Designing a minibinder for the flagellar chaperone FliS

The target is FliS, a bacterial secretion chaperone for flagellin. Its site is largely helical, with nonpolar residues such as L29, L30, I81, L85 and W122 alongside charged ones such as E80 and E117.

Target sequence: MNPRLSDTQSRAQRAYQESRIRGADPQELLAILYEGLLQSVRDGQHALREQRWEDAQLALSKARRIVTYLSNSLREEGGEITKQLRPLYAFCFENIGRASLEQAPGLLDGVIKVVGELSGAWAAIARDGQPSPAHAPDTHSP

Starting binder, 65 residues: MSWEEFYERAKKKFSPEEVDRIFEEAERAMSGEYEEEEGEEAELRRIALLAPLGYLYLVLSRDDQ

Predicted structure:
């Protein structure tokens, strides 16, 4: 028996049970966070178009807080993928702020597109991969 | 796209070392096999480990076109 299988089985077994018992798994939290961001941006855009300034500010402030969480979670010394993702979050942060400050709902079109694509990609992973794609697959040893 | 397909395609397009790290970190985050320190910062750190995987999938999905 491979010692690595025994070690992996013990870790995964404990962690998996705690995650499933305590509610939303981290992958579900990310999906909820992206969906919440998308909804907040759309709510803010609609409020701006209807000249409901207080509602727009509340929604877009929430959206920027979510973007801040996502951006702050990226490692500084990350690889090429992190370097590609950071500018997307920066784009969202800047344009959400500018849309609110300038009362310019059109600046949110690009944000909605970017966030929608990220949300969709993650949702596809959750559907295609398996409820727990992190389990050590037998055929994927490097 | 299957999980194995995703992994194999990712390693063809990006550094195998970076891809392995992203997949390993995501697996640990999804399994919940982390520290006893729970809280908002721990949850954000777990989310951070997952976000690069989602972006990688997005990039590879666009290459299908």
């Amino acid at each position: 028996m491979n010692p690595r299988l025994s070690d992996t089985q013990s870790r995964a077994q404990r962690a998996y049970q705690e995650s499933r018992i305590r509610g939303a798994d981290p992958q579900e939290l990310l999906a909820i966070l992206y969906e919440g961001l998308l909804q907040s941006v759309r709510d803010g855009q609609h409020a701006l178009r209807e000249q409901r300034w207080e509602d727009a500010q509340l929604a877009l402030s929430k959206a920027r807080r979510i973007v801040t969480y996502l951006s702050n979670s990226l490692r500084e010394e990350g690889g090429e993928i992190t370097k590609q993702l950071r500018p997307l979050y920066a784009f969202c942060f800047e344009n959400i702020g500018r849309a609110s400050l300038e009362q310019a709902p059109g600046l949110l079109d690009g944000v909605i597109k970017v966030v929608g694509e990220l949300s969709g990609a993650w949702a596809a992973i959750a559907r295609d991969g398996q409820p727990s794609p992190a389990h050590a697959p037998d055929t994927h040893s490097p | 796209m299957s999980w194995e397909e995703f992994y194999e395609r990712a390693k063809k397009k990006f550094s195998p070392e970076e891809v392995d790290r992203i997949f390993e970190e995501a697996e640990r985050a999804m399994s919940g096999e982390y520290e006893e320190e729970e809280g908002e910062e721990a949850e954000l750190r777990r989310i951070a480990l997952l976000a690069p995987l989602g972006y990688l999938y997005l990039v590879l999905s666009r290459d299908d076109q």

Every structure and outcome here is computed, and none has been measured. Mutations are always in the binder, and each trial starts from the best design so far.

Trial 1 is A29I, in the binder's second helix, where alanine only grazes target P26. What is the verdict?

Prediction: Highly beneficial, and A29I is kept. Isoleucine packs against P26, probably filling space that a methyl group leaves empty. Elsewhere, binder W3 gains contact with target P131.

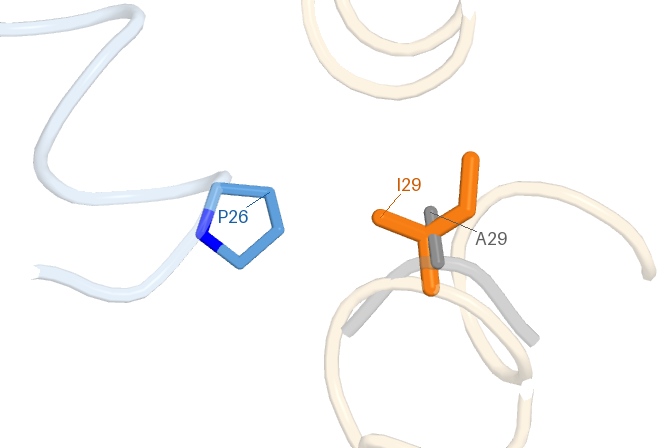
A29I beside target P26, with the old binder overlaid on the new pose, the old side chain gray, the new orange and target residues blue. Throughout, dashed lines are the polar contacts of just the one model drawn; a bond that most other predictions lack is treated as absent in the text.

Trial 2 is P52Y, in the third helix, where proline hardly reaches target I81 and L85. How does this variant bind compared with the best design so far?

Prediction: Far more tightly, so P52Y is carried forward. Tyrosine packs against target L74, G78, I81, T82 and L85, and hydrogen bonds to T82 and the backbone of R75. The ring seems to fill a nonpolar hollow while its hydroxyl finds polar partners. Among other changes, binder E43 gains a hydrogen bond to target Y69.

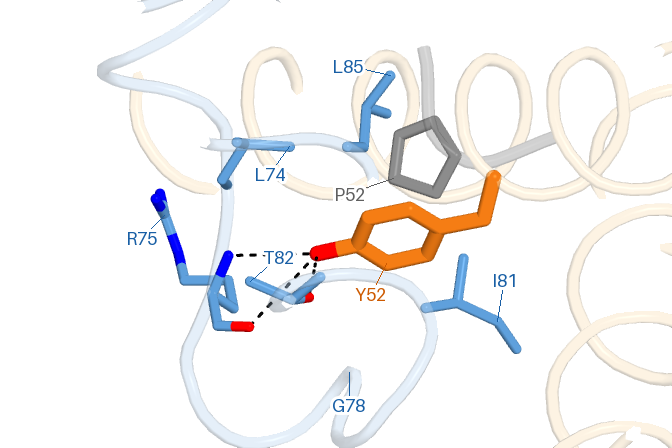
P52Y among target L74, R75, I81, T82 and L85.

Trial 3 is I47M, in the third helix, where isoleucine rests against target L29, L30 and L33. Is this a stronger binder?

Prediction: No, much weaker, and I47 stays. Methionine keeps those contacts and adds target Y69 and L70, while binder E43 loses its bond to Y69. The contacts do not readily explain so large a drop, though a flexible, unbranched chain may cost more to hold in place.

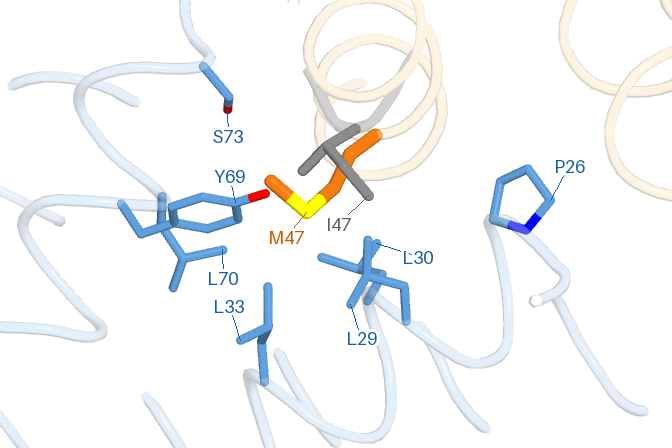
I47M near target L29, L30, L33, Y69 and L70.

Trial 4 is L44Y+R46F, both in the third helix. The leucine lies against target Y69 and S73, and the arginine against target P26. How should we judge the pair?

Prediction: Detrimental, so neither is kept. The binder takes a different pose, with Y44 on target R65 and Y69 and F46 lacking a steady partner. The rings may not suit the earlier arrangement, but this trial cannot separate their effects.

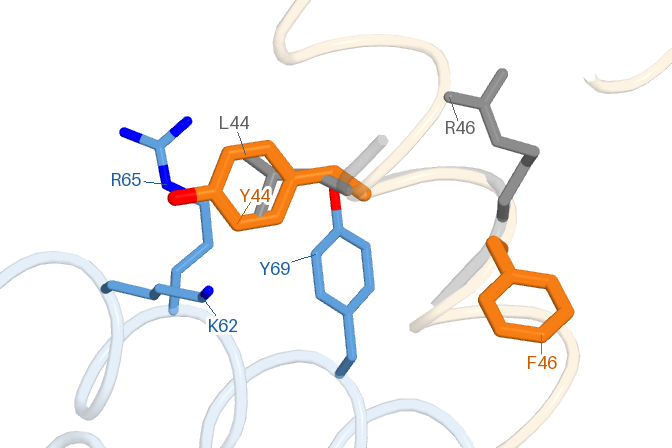
L44Y+R46F with target K62, R65 and Y69, the old binder overlaid on the new pose.

Trial 5 is R46F alone, again replacing the arginine on target P26. How does its binding compare?

Prediction: It is far weaker, and R46 stays. The pose again differs, with phenylalanine now against target Q17, E18 and I21. This mutation is therefore enough to move the binder, perhaps because the position needs a flexible, charged side chain.

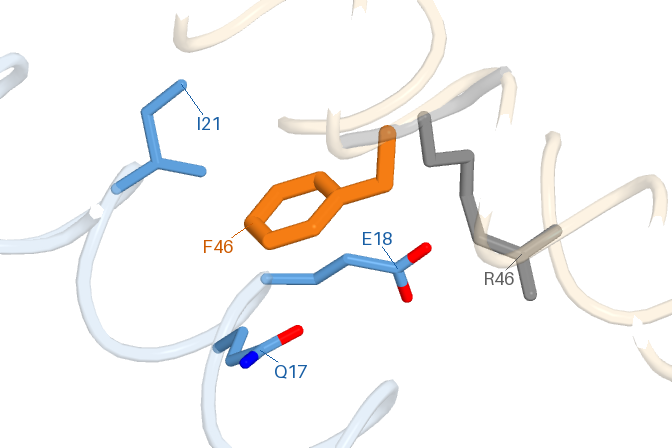
R46F with target Q17, E18 and I21, the old binder overlaid on the new pose.

Trial 6 is L50G, at a third-helix leucine that contacts target P26, Q27 and W122. Does binding strengthen?

Prediction: No, it weakens greatly, and L50 stays. Glycine only brushes target L30 and W122. The pose shifts, and binder I22, I29 and M30 lose contacts too. Removing the leucine probably leaves a cavity and loosens the helix.

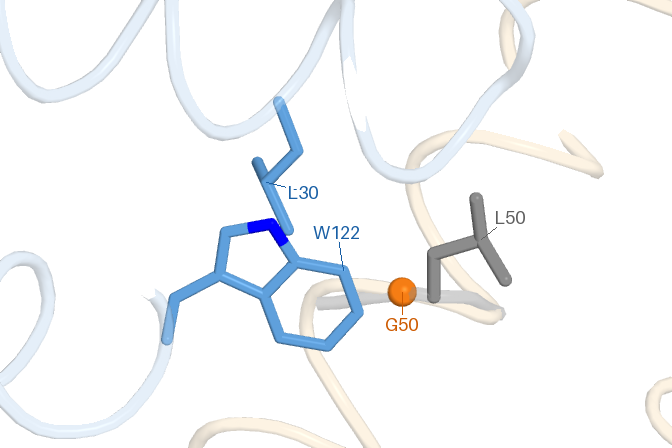
L50G with target L30 and W122, the old binder overlaid on the new pose.

Trial 7 is L53R+Y57F, in the third helix. L53 touches target I125, while Y57 lies on target A121, A124 and I125 and hydrogen bonds to D128. What is the verdict?

Prediction: Highly detrimental, and both are dropped. No reliable pose emerges, so new contacts cannot be read. A charge beside a nonpolar patch could be costly, as could losing the hydroxyl, but neither is tested alone.

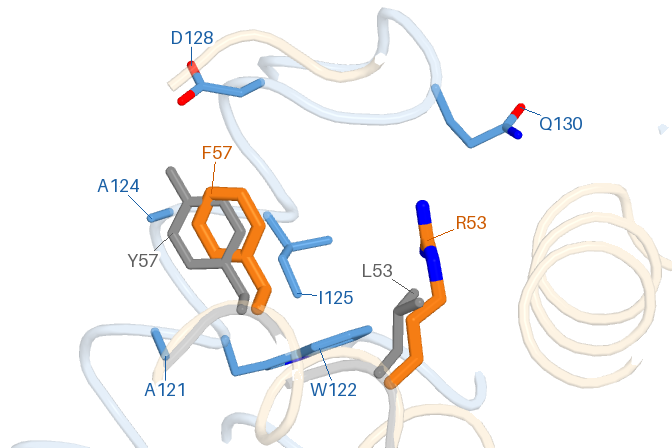
L53R+Y57F overlaid on the earlier design's pose, near target A121, W122, A124, I125 and D128.

Trial 8 is I47L, returning to the isoleucine on target L29, L30 and L33. How does this variant bind?

Prediction: About as well as the best design so far, which keeps I47. Leucine holds those contacts and adds target Y69 and S73, and binder R45 gains a salt bridge to target E77. Binder E43 loses its bond to Y69 here too, so that loss alone is unlikely to explain the methionine result. A branched nonpolar side chain seems to suit position 47.

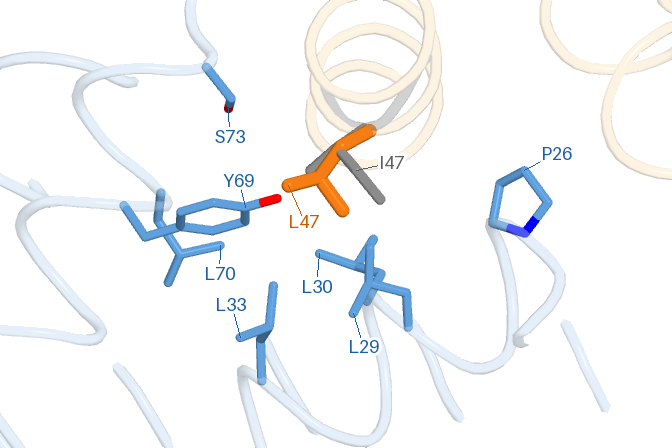
I47L near target L29, L30, L33, Y69 and S73.

Trial 9 is E43R, reversing the charge of a third-helix glutamate that leans on target L29 and hydrogen bonds to Y69. Is this a stronger binder?

Prediction: No, it binds about as well, and E43 stays. Arginine still touches L29, while binder E40 takes over the bond to Y69, which may compensate.

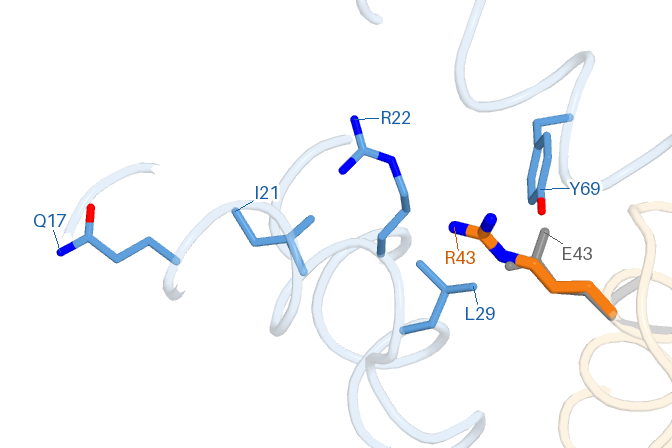
E43R with target R22, L29 and Y69.

Trial 10 is R46K, another replacement for the arginine against target P26. Does it help, hurt or do neither?

Prediction: It is neutral, and R46 remains. Lysine also packs on P26. Set beside the phenylalanine result, this suggests that a long, flexible, positive side chain is what fits.

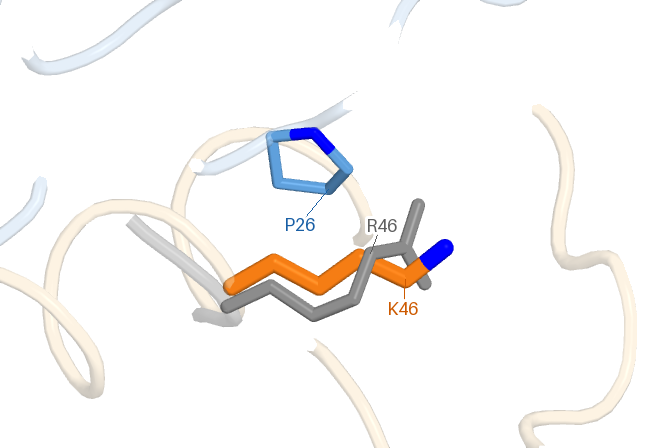
R46K beside target P26.

Trial 11 is L58V, late in the third helix, where leucine meets target E117 and L118. How does binding compare?

Prediction: It is weaker, so L58 stays. Valine touches the same residues, and binder E43 loses its bond to target Y69. The contacts say little about why, but valine is shorter and less suited to a helix.

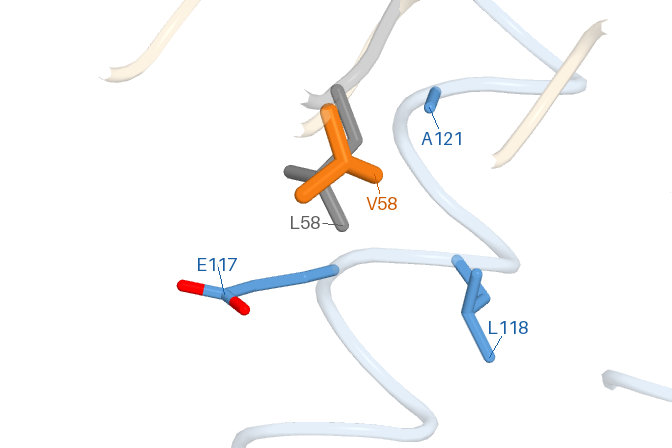
L58V with target E117, L118 and A121.

Trial 12 is E43F, at the glutamate that contacts target L29 and bonds to Y69. Does the variant bind more strongly?

Prediction: No, more weakly, and it is set aside. Phenylalanine packs on target Y16, P26 and L29 but cannot make the hydrogen bond, and no substitute appears as it does with arginine. This position may prefer a polar side chain to extra packing.

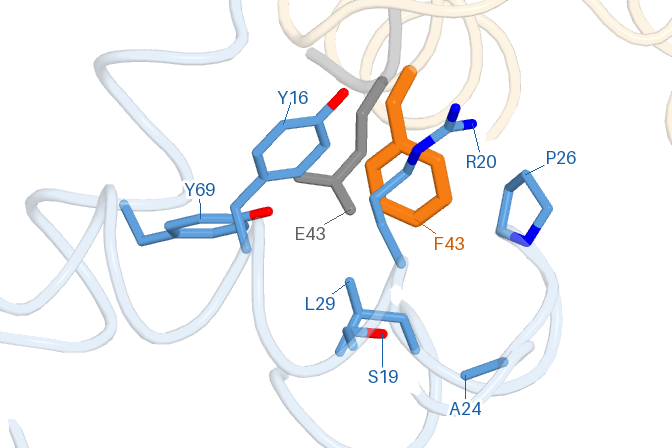
E43F near target Y16, P26, L29 and Y69.

Trial 13 is R62Q, near the end of the third helix, where arginine forms a salt bridge with target E117. What is the verdict?

Prediction: Neutral, and R62 stays. Glutamine scarcely reaches E117, while binder E18 regains contact with target E80. The bridge seems to add little, as is common when water competes for the charges.

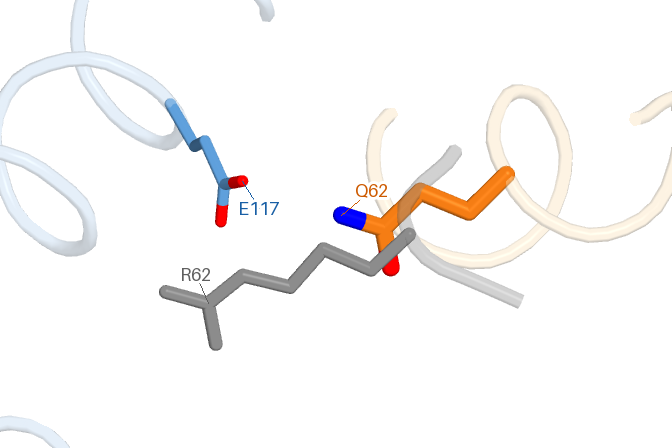
R62Q beside target E117.

Trial 14 is A48G+G54A, both in the third helix. A48 touches target S73, and G54 makes only glancing contact with target A121, W122 and I125. How does this variant bind?

Prediction: More tightly, and both mutations are carried forward. G48 only skims target S73 and L74, while A54 packs on target W122, as does binder L53. The added methyl may fill a gap and steady the helix, but neither mutation can be credited alone.

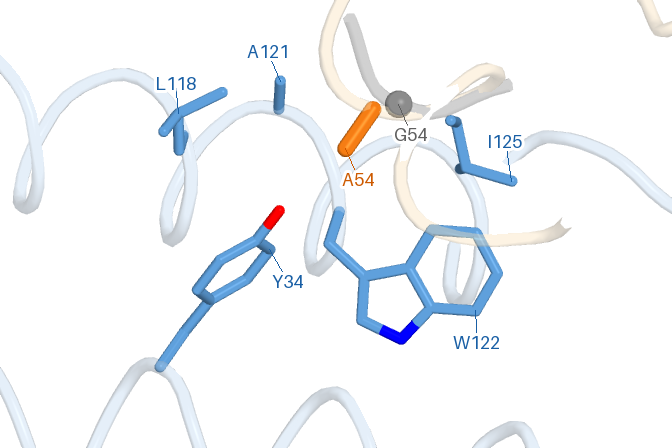
G54A among target Y34, L118, A121, W122 and I125.

Trial 15 is E43M+A54D. The glutamate contacts target L29 and bonds to Y69, and the new alanine sits against target W122. Is this a stronger binder?

Prediction: No, far weaker, and both are dropped. M43 touches target P26 and L29 without the hydrogen bond. D54 presses against target L118, A121 and W122, bonding to the backbone of W122, and binder L53 loses that tryptophan. Burying a charge is a plausible cost, although the methionine may contribute.

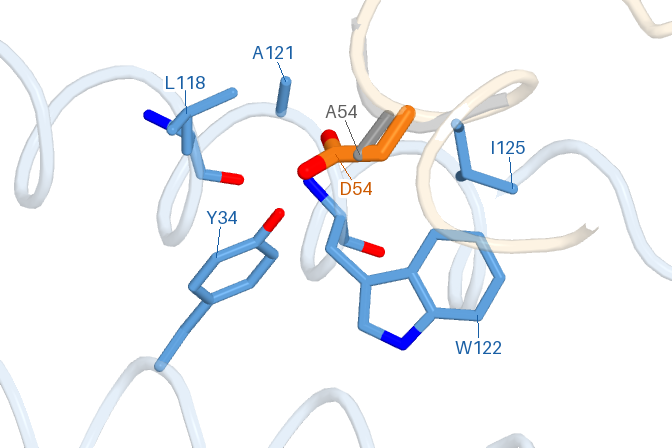
A54D among target Y34, L118, A121, W122 and I125.

Trial 16 is I29L, at the second-helix isoleucine packed against target P26. What is the verdict?

Prediction: Highly detrimental, so I29 stays. Leucine finds no lasting contact, the pose shifts, and binder M30 loses both its packing and its backbone bond to target Q27. Since alanine also does worse, isoleucine's branch close to the backbone probably puts bulk where P26 can meet it.

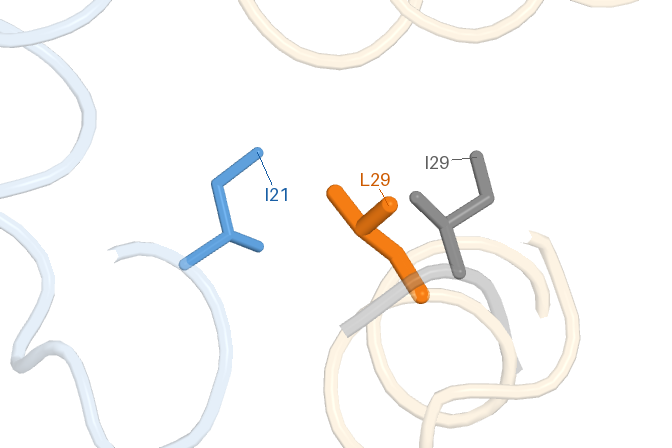
I29L with target I21, the old binder overlaid on the new pose.

The best design overall comes from trial 14 and carries A29I+A48G+P52Y+G54A. It is predicted to bind far better than the start, with a confidently modelled interface.

Final binder: MSWEEFYERAKKKFSPEEVDRIFEEAERIMSGEYEEEEGEEAELRRIGLLAYLAYLYLVLSRDDQ

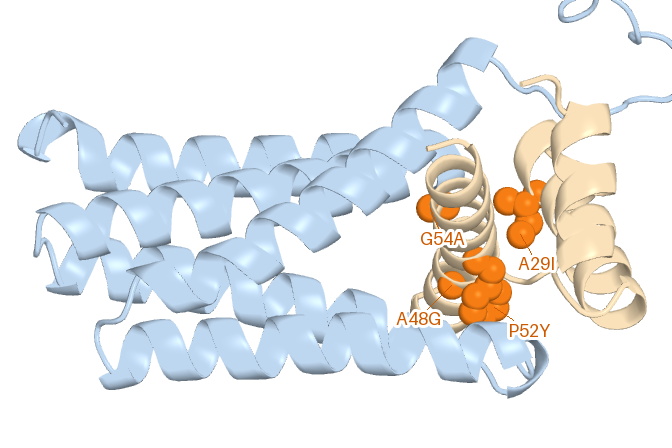
The final complex, with the target pale blue, the binder pale orange and side chains that differ from the start as orange spheres.

What, then, does FliS want from a binder? The predictions favor well-fitted, mostly nonpolar side chains along the third helix, supported by the second. The clearest gains are isoleucine at binder position 29, against target P26, and tyrosine at 52, packing near target I81 and L85 and bonding to T82. They also favor isoleucine or leucine at 47 against target L29 and L30, leucine at 50 against target W122, and leucine over valine at 58. Glycine at 48 and alanine at 54 are favored as a pair. Binder L44, L53, Y55 and Y57 also line the interface, though none is varied alone.

Polar positions allow more freedom in the models: glutamate or arginine at 43, arginine or lysine at 46, and arginine or glutamine at 62. The predictions discourage phenylalanine at 43 or 46, methionine at 47, glycine at 50 and leucine at 29. Less certainly, since they come only in paired mutations, they discourage charges at 53 and 54, near target W122 and I125.